Engineer: The target is a UBC core domain-containing protein from rosids, with this sequence: MEISEHSVQKKSAPSGSKTDWEGGYFPLTLNFSEEYPSKPPKCKFPNGFFHPNVYPSGIVCLSILSERGGWRPSITVKQILVGIQDLLDQPNATDAAQTEGHQLYVSNPNEYRKRVQQQVLQYPQSL

The starting binder is an antibody Fv: VH: QVQLVQSGAEVKKPGASVKVSCKAFGYTSTALEFHWVRQAPGQGLEWVGWIVLDNGATNYAQKFQGRVTMTRDTSISTAYMELSRLRSDDTAVYYCARFHLALLSLDIWGQGTMVTVSS VL: DIQMTQSPSSVSASVGDRVTIACRASESVRRYLNWYQQRPGKAPQLLIYAYENLQSGVPSRFSGSGSGTDFTLTINSLQPEDFATYYCQQSKSDLLTFGGGTKLEIK

A model of the two together, with the target as the first chain:
Amino acid sequence: MEISEHSVQKKSAPSGSKTDWEGGYFPLTLNFSEEYPSKPPKCKFPNGFFHPNVYPSGIVCLSILSERGGWRPSITVKQILVGIQDLLDQPNATDAAQTEGHQLYVSNPNEYRKRVQQQVLQYPQSL
Amino acid sequence: QVQLVQSGAEVKKPGASVKVSCKAFGYTSTALEFHWVRQAPGQGLEWVGWIVLDNGATNYAQKFQGRVTMTRDTSISTAYMELSRLRSDDTAVYYCARFHLALLSLDIWGQGTMVTVSS
Amino acid sequence: DIQMTQSPSSVSASVGDRVTIACRASESVRRYLNWYQQRPGKAPQLLIYAYENLQSGVPSRFSGSGSGTDFTLTINSLQPEDFATYYCQQSKSDLLTFGGGTKLEIK
């Protein structure tokens, strides 16, 4: 088993469009089993990380990270990181991994946005 | 905001080869995965294959095995598709498209490159 | 390879009509089914991903439904700009395949 540590961040889009996730530096760990690359790594944010497609444990729910889903042995670590980065502001509403995040995303978008913004402030870029 | 810009139209004779390019703008990551899809005049979409910019990994539809080669140049965020031993039924518009890893879909398409194969 | 079969191959309809387009996969593709719209002379554009999710900017009159092998694209209250060709496409395999397309024409 091998563990690697990363930070996932959202920067300003070239068109000047902003996401509510902009400015956050979110720690992410990737745990590689002995069966990698036949099996995907487990990708984990901190426990309790707020996102509709992140389990309460911090495990990321994304199709390319699923053995029975879109995982392919050719998928690179860079692709995993970009896939998770894109997932942040494009949640999959049909894959609820946490109740609170999912319920806010689908039913109370203003409160969802506030919770995302509050979380971003807790993960500033650290030098 | 990613844009895919393809090389210009090509006219080829049977037996020749063609190499089409697809350059990504507004995106600096080597995580890009390019898919090539063609469309003969009046026909549907036909998937040709994919290439991962980062490591150059490829996969091709069985129909094109042995005739298609996909390559890339990571320094200019460009993918290439070369089709050899051209036949008249290879006449088509060839599209490149970005495969979005969170959506598992082709969310950004190039403008297409018309390749005409005639004697 | 996973074969994708669309029906009908063409449909004539009027502005304001409700149109449904069917797509069948030769084996289960689970939720990994996409829909694309292609206007004449243009590149295809992503319309729906993961069988039911609208791409950003797609009007709510479009919807997707289905499961496993059988999928439907529905357009409610057809608009002039909706007259195009529609393709389904599976992403269950890394060897992607498209349906044959459905041409939607003005009646």

Where does it sit?

Analyst: Over a helical stretch of the target bearing K78, Q79, V82 and D86, and the neighbouring loops around R72 and T94. Numbering is sequential along each chain rather than by an antibody scheme. All structures and binding effects here are computer predictions, not laboratory measurements.

Engineer: Would it bind better or worse after heavy F99→L, heavy L103→R and light R30→H?

Analyst: Better, by prediction, and this design becomes the incumbent. Heavy R103 rests against target Q90, where leucine had no stable contact. Light R30 hydrogen-bonded to the backbone of target R68 but put two positive charges close together; histidine packs there instead, plausibly easing repulsion. Heavy 99 has no stable contact either way, and some packing on target T76 and I64 disappears. No single mutation can take the credit.

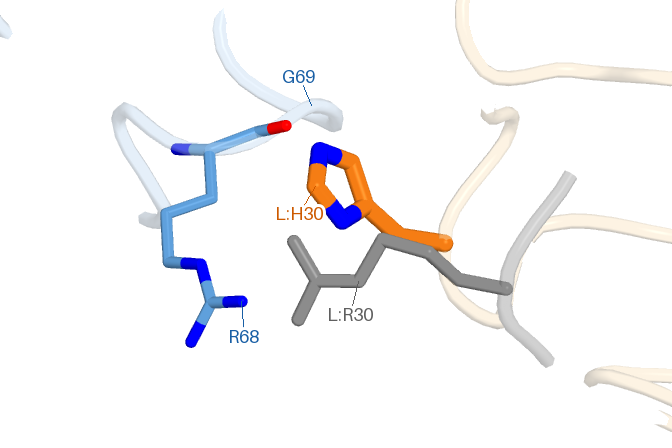
Light R30→H beside target R68 and G69, with the old side chain gray, the new one orange and target residues blue. In every panel, a dashed line is a polar contact in that particular model; the text follows the consensus of the predictions, so the two can differ.

Engineer: Is the design with heavy E33→T, heavy D54→E and light H30→E worth pursuing?

Analyst: No, predicted binding is far worse, so the incumbent stays. Heavy E33 and D54 formed salt bridges with target R72 and K78 respectively, and light H30 lay against target R68. Threonine removes a paired charge, which may matter, but the design cannot be placed reliably enough to read new contacts.

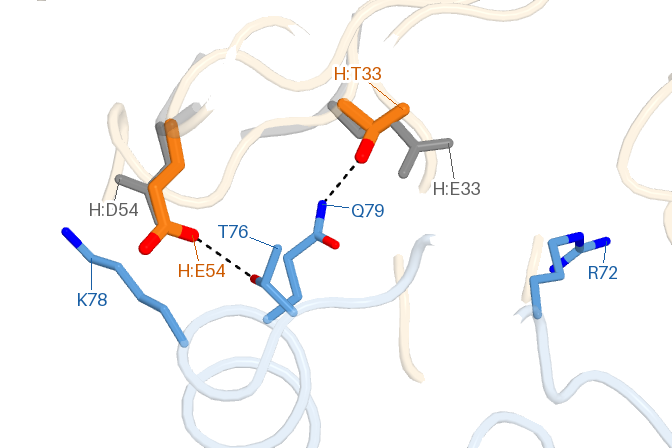
Heavy D54→E and E33→T with target R72, T76, K78 and Q79.

Engineer: Classify binding after heavy A31→H, D54→T and R103→L as increased, decreased or unchanged.

Analyst: Greatly decreased in the prediction, and the mutations are dropped. Heavy A31 fitted against target K78, Q79 and V82, where histidine may be too large. The other mutations remove the charge paired with target K78 and the arginine touching target Q90. Without a dependable pose, these remain suspects.

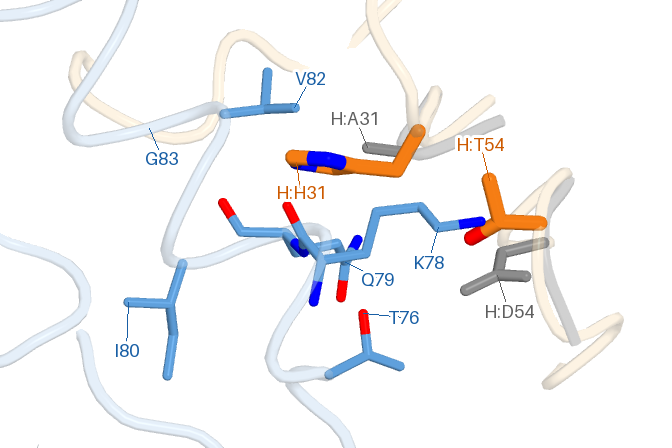
Heavy A31→H and D54→T, overlaid on the incumbent's pose, near target K78, Q79 and V82.

Engineer: Is light L96→F neutral as far as binding goes?

Analyst: No, it is predicted to be beneficial, and it is kept. Neither side chain at this CDR-L3 position holds a contact with the target, so contacts don't explain the gain. The ring might support the surrounding loops.

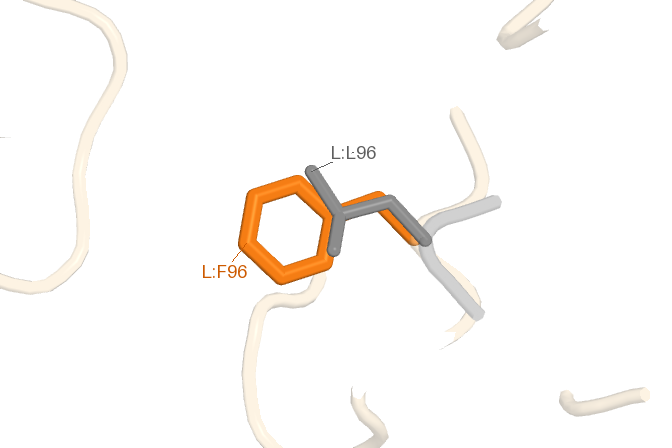
Light L96→F, with no target residue near enough to draw.

Engineer: Would binding be better or worse after light E52→S and S93→G?

Analyst: Better, as modelled, and both join the incumbent. Light E52 hydrogen-bonded and packed against target T94, which serine only grazes. Light 93 has no lasting contact in either form, but its neighbour, light K92, now meets target G69. Glycine may let CDR-L3 adjust, though the two effects cannot be separated.

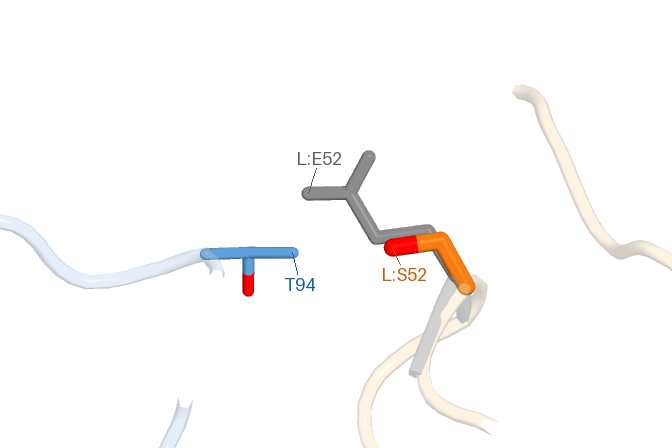
Light E52→S beside target T94.

Engineer: Is light Q55→H worth pursuing?

Analyst: Not for binding, which is predicted to stay about the same, so the incumbent stands. Neither residue at this CDR-L2 position engages the target. Elsewhere, heavy R103 loses its hydrogen bond and packing with target Q90, suggesting those contacts are dispensable.

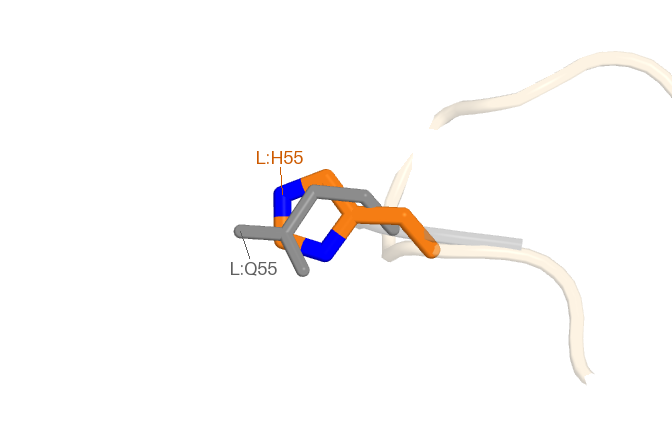
Light Q55→H, with no target residue within drawing range.

Engineer: Does light N53→S leave binding increased, decreased or unchanged?

Analyst: Essentially unchanged in the model, and asparagine stays. It hydrogen-bonds to target N92 and T94, while the shorter serine hardly reaches them. Such bonds may bring little net gain when water can replace them.

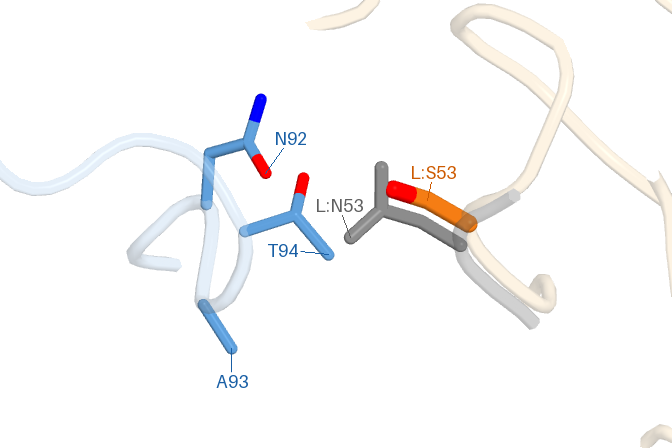
Light N53→S with target N92, A93 and T94.

Engineer: Is heavy L101→S a neutral change?

Analyst: No, it is predicted to be detrimental and is not kept. This CDR-H3 leucine lies against Q79 and V82 on the target helix; serine merely brushes target I64, Q79 and G83. CDR-H1 contacts also rearrange, with heavy T30 losing its hydrogen bond to target K78. The helix probably favors a larger nonpolar partner here.

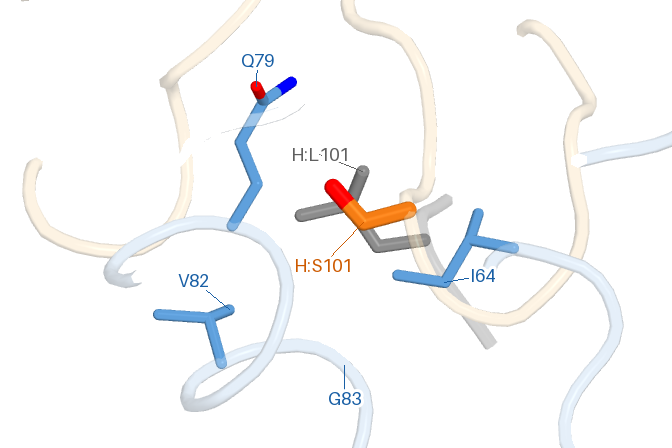
Heavy L101→S among target I64, Q79, V82 and G83.

Engineer: Would the Fv bind better or worse after light R31→L?

Analyst: Neither, it is expected to be similar, and arginine remains. Its salt bridge from CDR-L1 to target D95 disappears, and leucine makes no stable contact in return. That charge pair apparently contributes little.

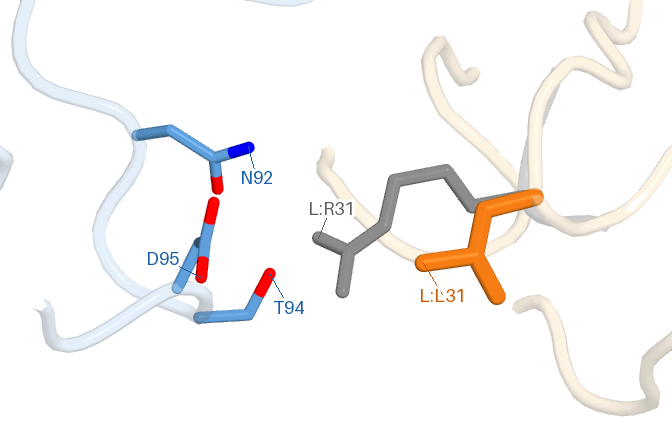
Light R31→L near target N92, T94 and D95.

Engineer: Is light Y32→V worth pursuing for binding?

Analyst: Yes, it is predicted to bind better and becomes the incumbent. Tyrosine touched target S63 and G69 and hydrogen-bonded to target S66; valine keeps only the G69 contact. Light K92 leaves target G69, while light N53 gains a hydrogen bond to the backbone of target A93. Perhaps the smaller side chain lets the light chain settle more comfortably.

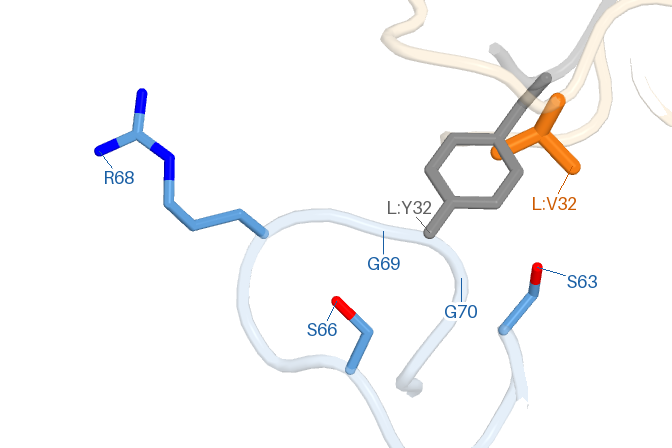
Light Y32→V with target S63, S66, R68, G69 and G70.

Engineer: Classify the combined effect of heavy S29→M, N55→S and L99→D.

Analyst: Computed binding is sharply decreased, so none is kept. Heavy 29 still skims target V82, heavy 55 loses a faint touch on target T76, and heavy 99 remains at the fringe of target R72. Heavy W50, however, stops packing against that arginine. Aspartate at the base of CDR-H3 could be disruptive, but it is not isolated here.

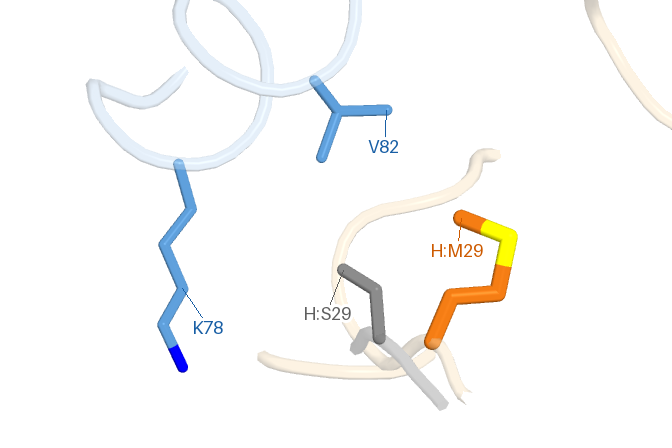
Heavy S29→M near target K78 and V82.

Engineer: Is heavy E33→D neutral for binding?

Analyst: No, it is predicted to be strongly detrimental, and glutamate stays. Both acids form a salt bridge with target R72 and a hydrogen bond with target Q79, but light D94 loses its own bridge to that arginine. The shorter acid may hold target R72 where both chains can no longer share it.

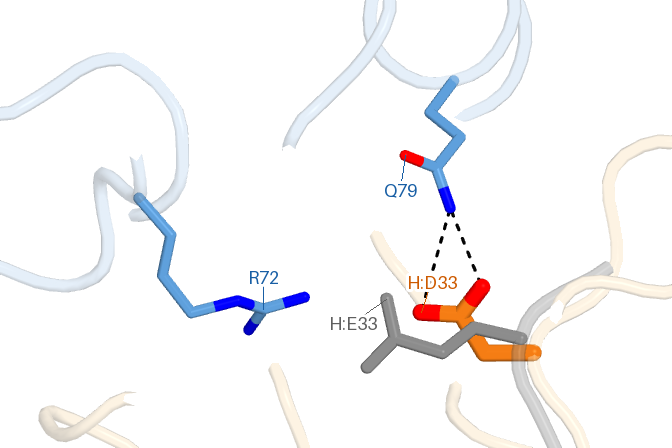
Heavy E33→D with target R72 and Q79.

Engineer: Would binding be better or worse after heavy A102→W?

Analyst: Far worse, the prediction says, so the incumbent holds. Alanine sits against target D86 and L87. Tryptophan reaches target L62, G83, L87 and N92, and its backbone hydrogen-bonds to target S63. Yet heavy H100 loses its hydrogen bond to target Q90, and heavy W50 and L104 lose packing on target R72 and S63 respectively. The bulky ring seems to gain contacts by displacing others.

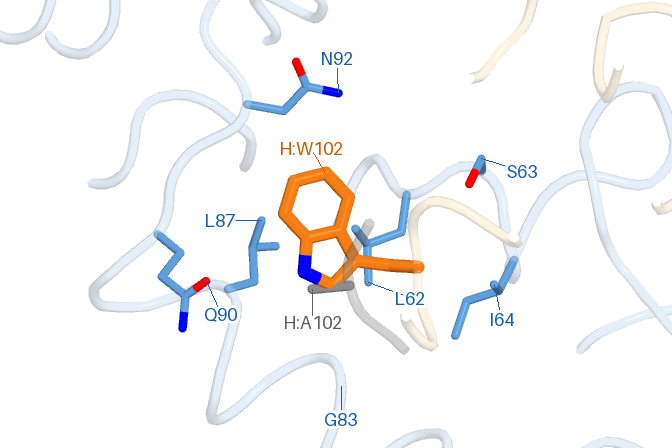
Heavy A102→W among target L62, S63, G83, L87 and N92.

Engineer: Is a design with heavy D54→W, heavy L99→D and light N53→D worth pursuing?

Analyst: No, it is expected to bind far worse and is set aside. It removes the acid paired with target K78, puts a charge at heavy 99, and replaces the asparagine bonded to target N92, A93 and T94. No trustworthy pose emerges, so the cause stays uncertain.

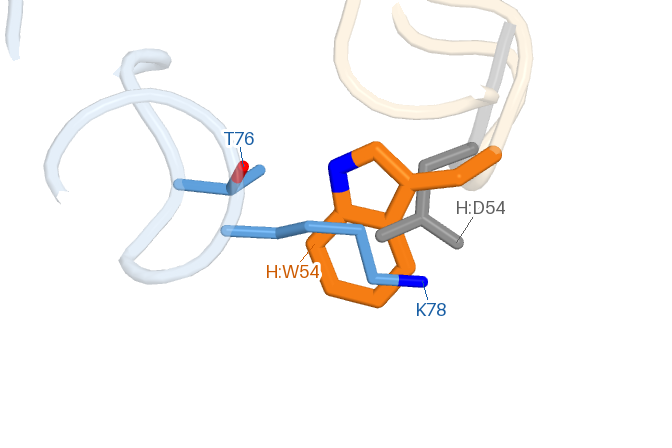
Heavy D54→W, overlaid on the incumbent's pose, beside target T76 and K78.

Engineer: How would you classify heavy L101→S with light R31→W and Y49→W?

Analyst: Modelled binding is greatly decreased, and the incumbent remains. Light W31 trades arginine's bonds to target T94 and D95 for contacts with target S63 and S66. Light W49, in the framework, leans on target N92, whereas tyrosine grazed target P91. Heavy S101 again loosens contact with the helix. It was unfavorable alone, but the larger drop suggests the tryptophans add a cost.

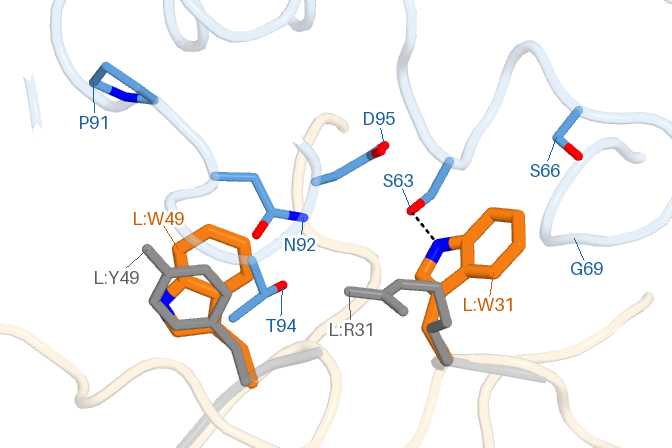
Light R31→W and Y49→W near target S63, S66, P91, N92, T94 and D95.

Engineer: Which design is best overall?

Analyst: The one with heavy F99→L and L103→R and light R30→H, Y32→V, E52→S, S93→G and L96→F. It has a confidently modelled interface and is predicted to bind far better than the start.

Its sequence is: VH: QVQLVQSGAEVKKPGASVKVSCKAFGYTSTALEFHWVRQAPGQGLEWVGWIVLDNGATNYAQKFQGRVTMTRDTSISTAYMELSRLRSDDTAVYYCARLHLARLSLDIWGQGTMVTVSS VL: DIQMTQSPSSVSASVGDRVTIACRASESVHRVLNWYQQRPGKAPQLLIYAYSNLQSGVPSRFSGSGSGTDFTLTINSLQPEDFATYYCQQSKGDLFTFGGGTKLEIK

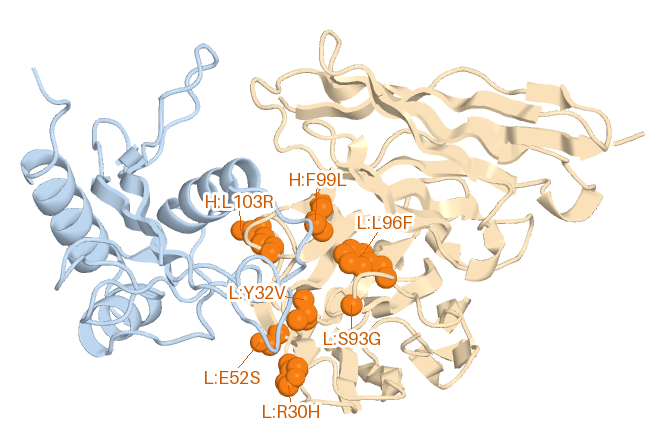
The whole final complex, with the target pale blue, the binder pale orange and side chains that differ from the start as orange spheres.

Engineer: What does this target want from a binder?

Analyst: The predictions favor surrounding target R72 with heavy E33, heavy W50 and light D94, with glutamate's full reach at heavy 33. Along the helix they favor nonpolar leucine at heavy 101 and small alanine at heavy 102. Heavy D54 against target K78 also looks worth keeping: every design replacing it fares far worse, though always with other mutations present.

On the light chain, they favor compact valine at 32 and phenylalanine at 96, each supported on its own; the other retained mutations are supported only in groups. The polar contacts of light R31 and N53 appear more forgiving. The predictions argue against shortening heavy E33, serine at heavy 101, tryptophan at heavy 102 and, less certainly, aspartate at heavy 99.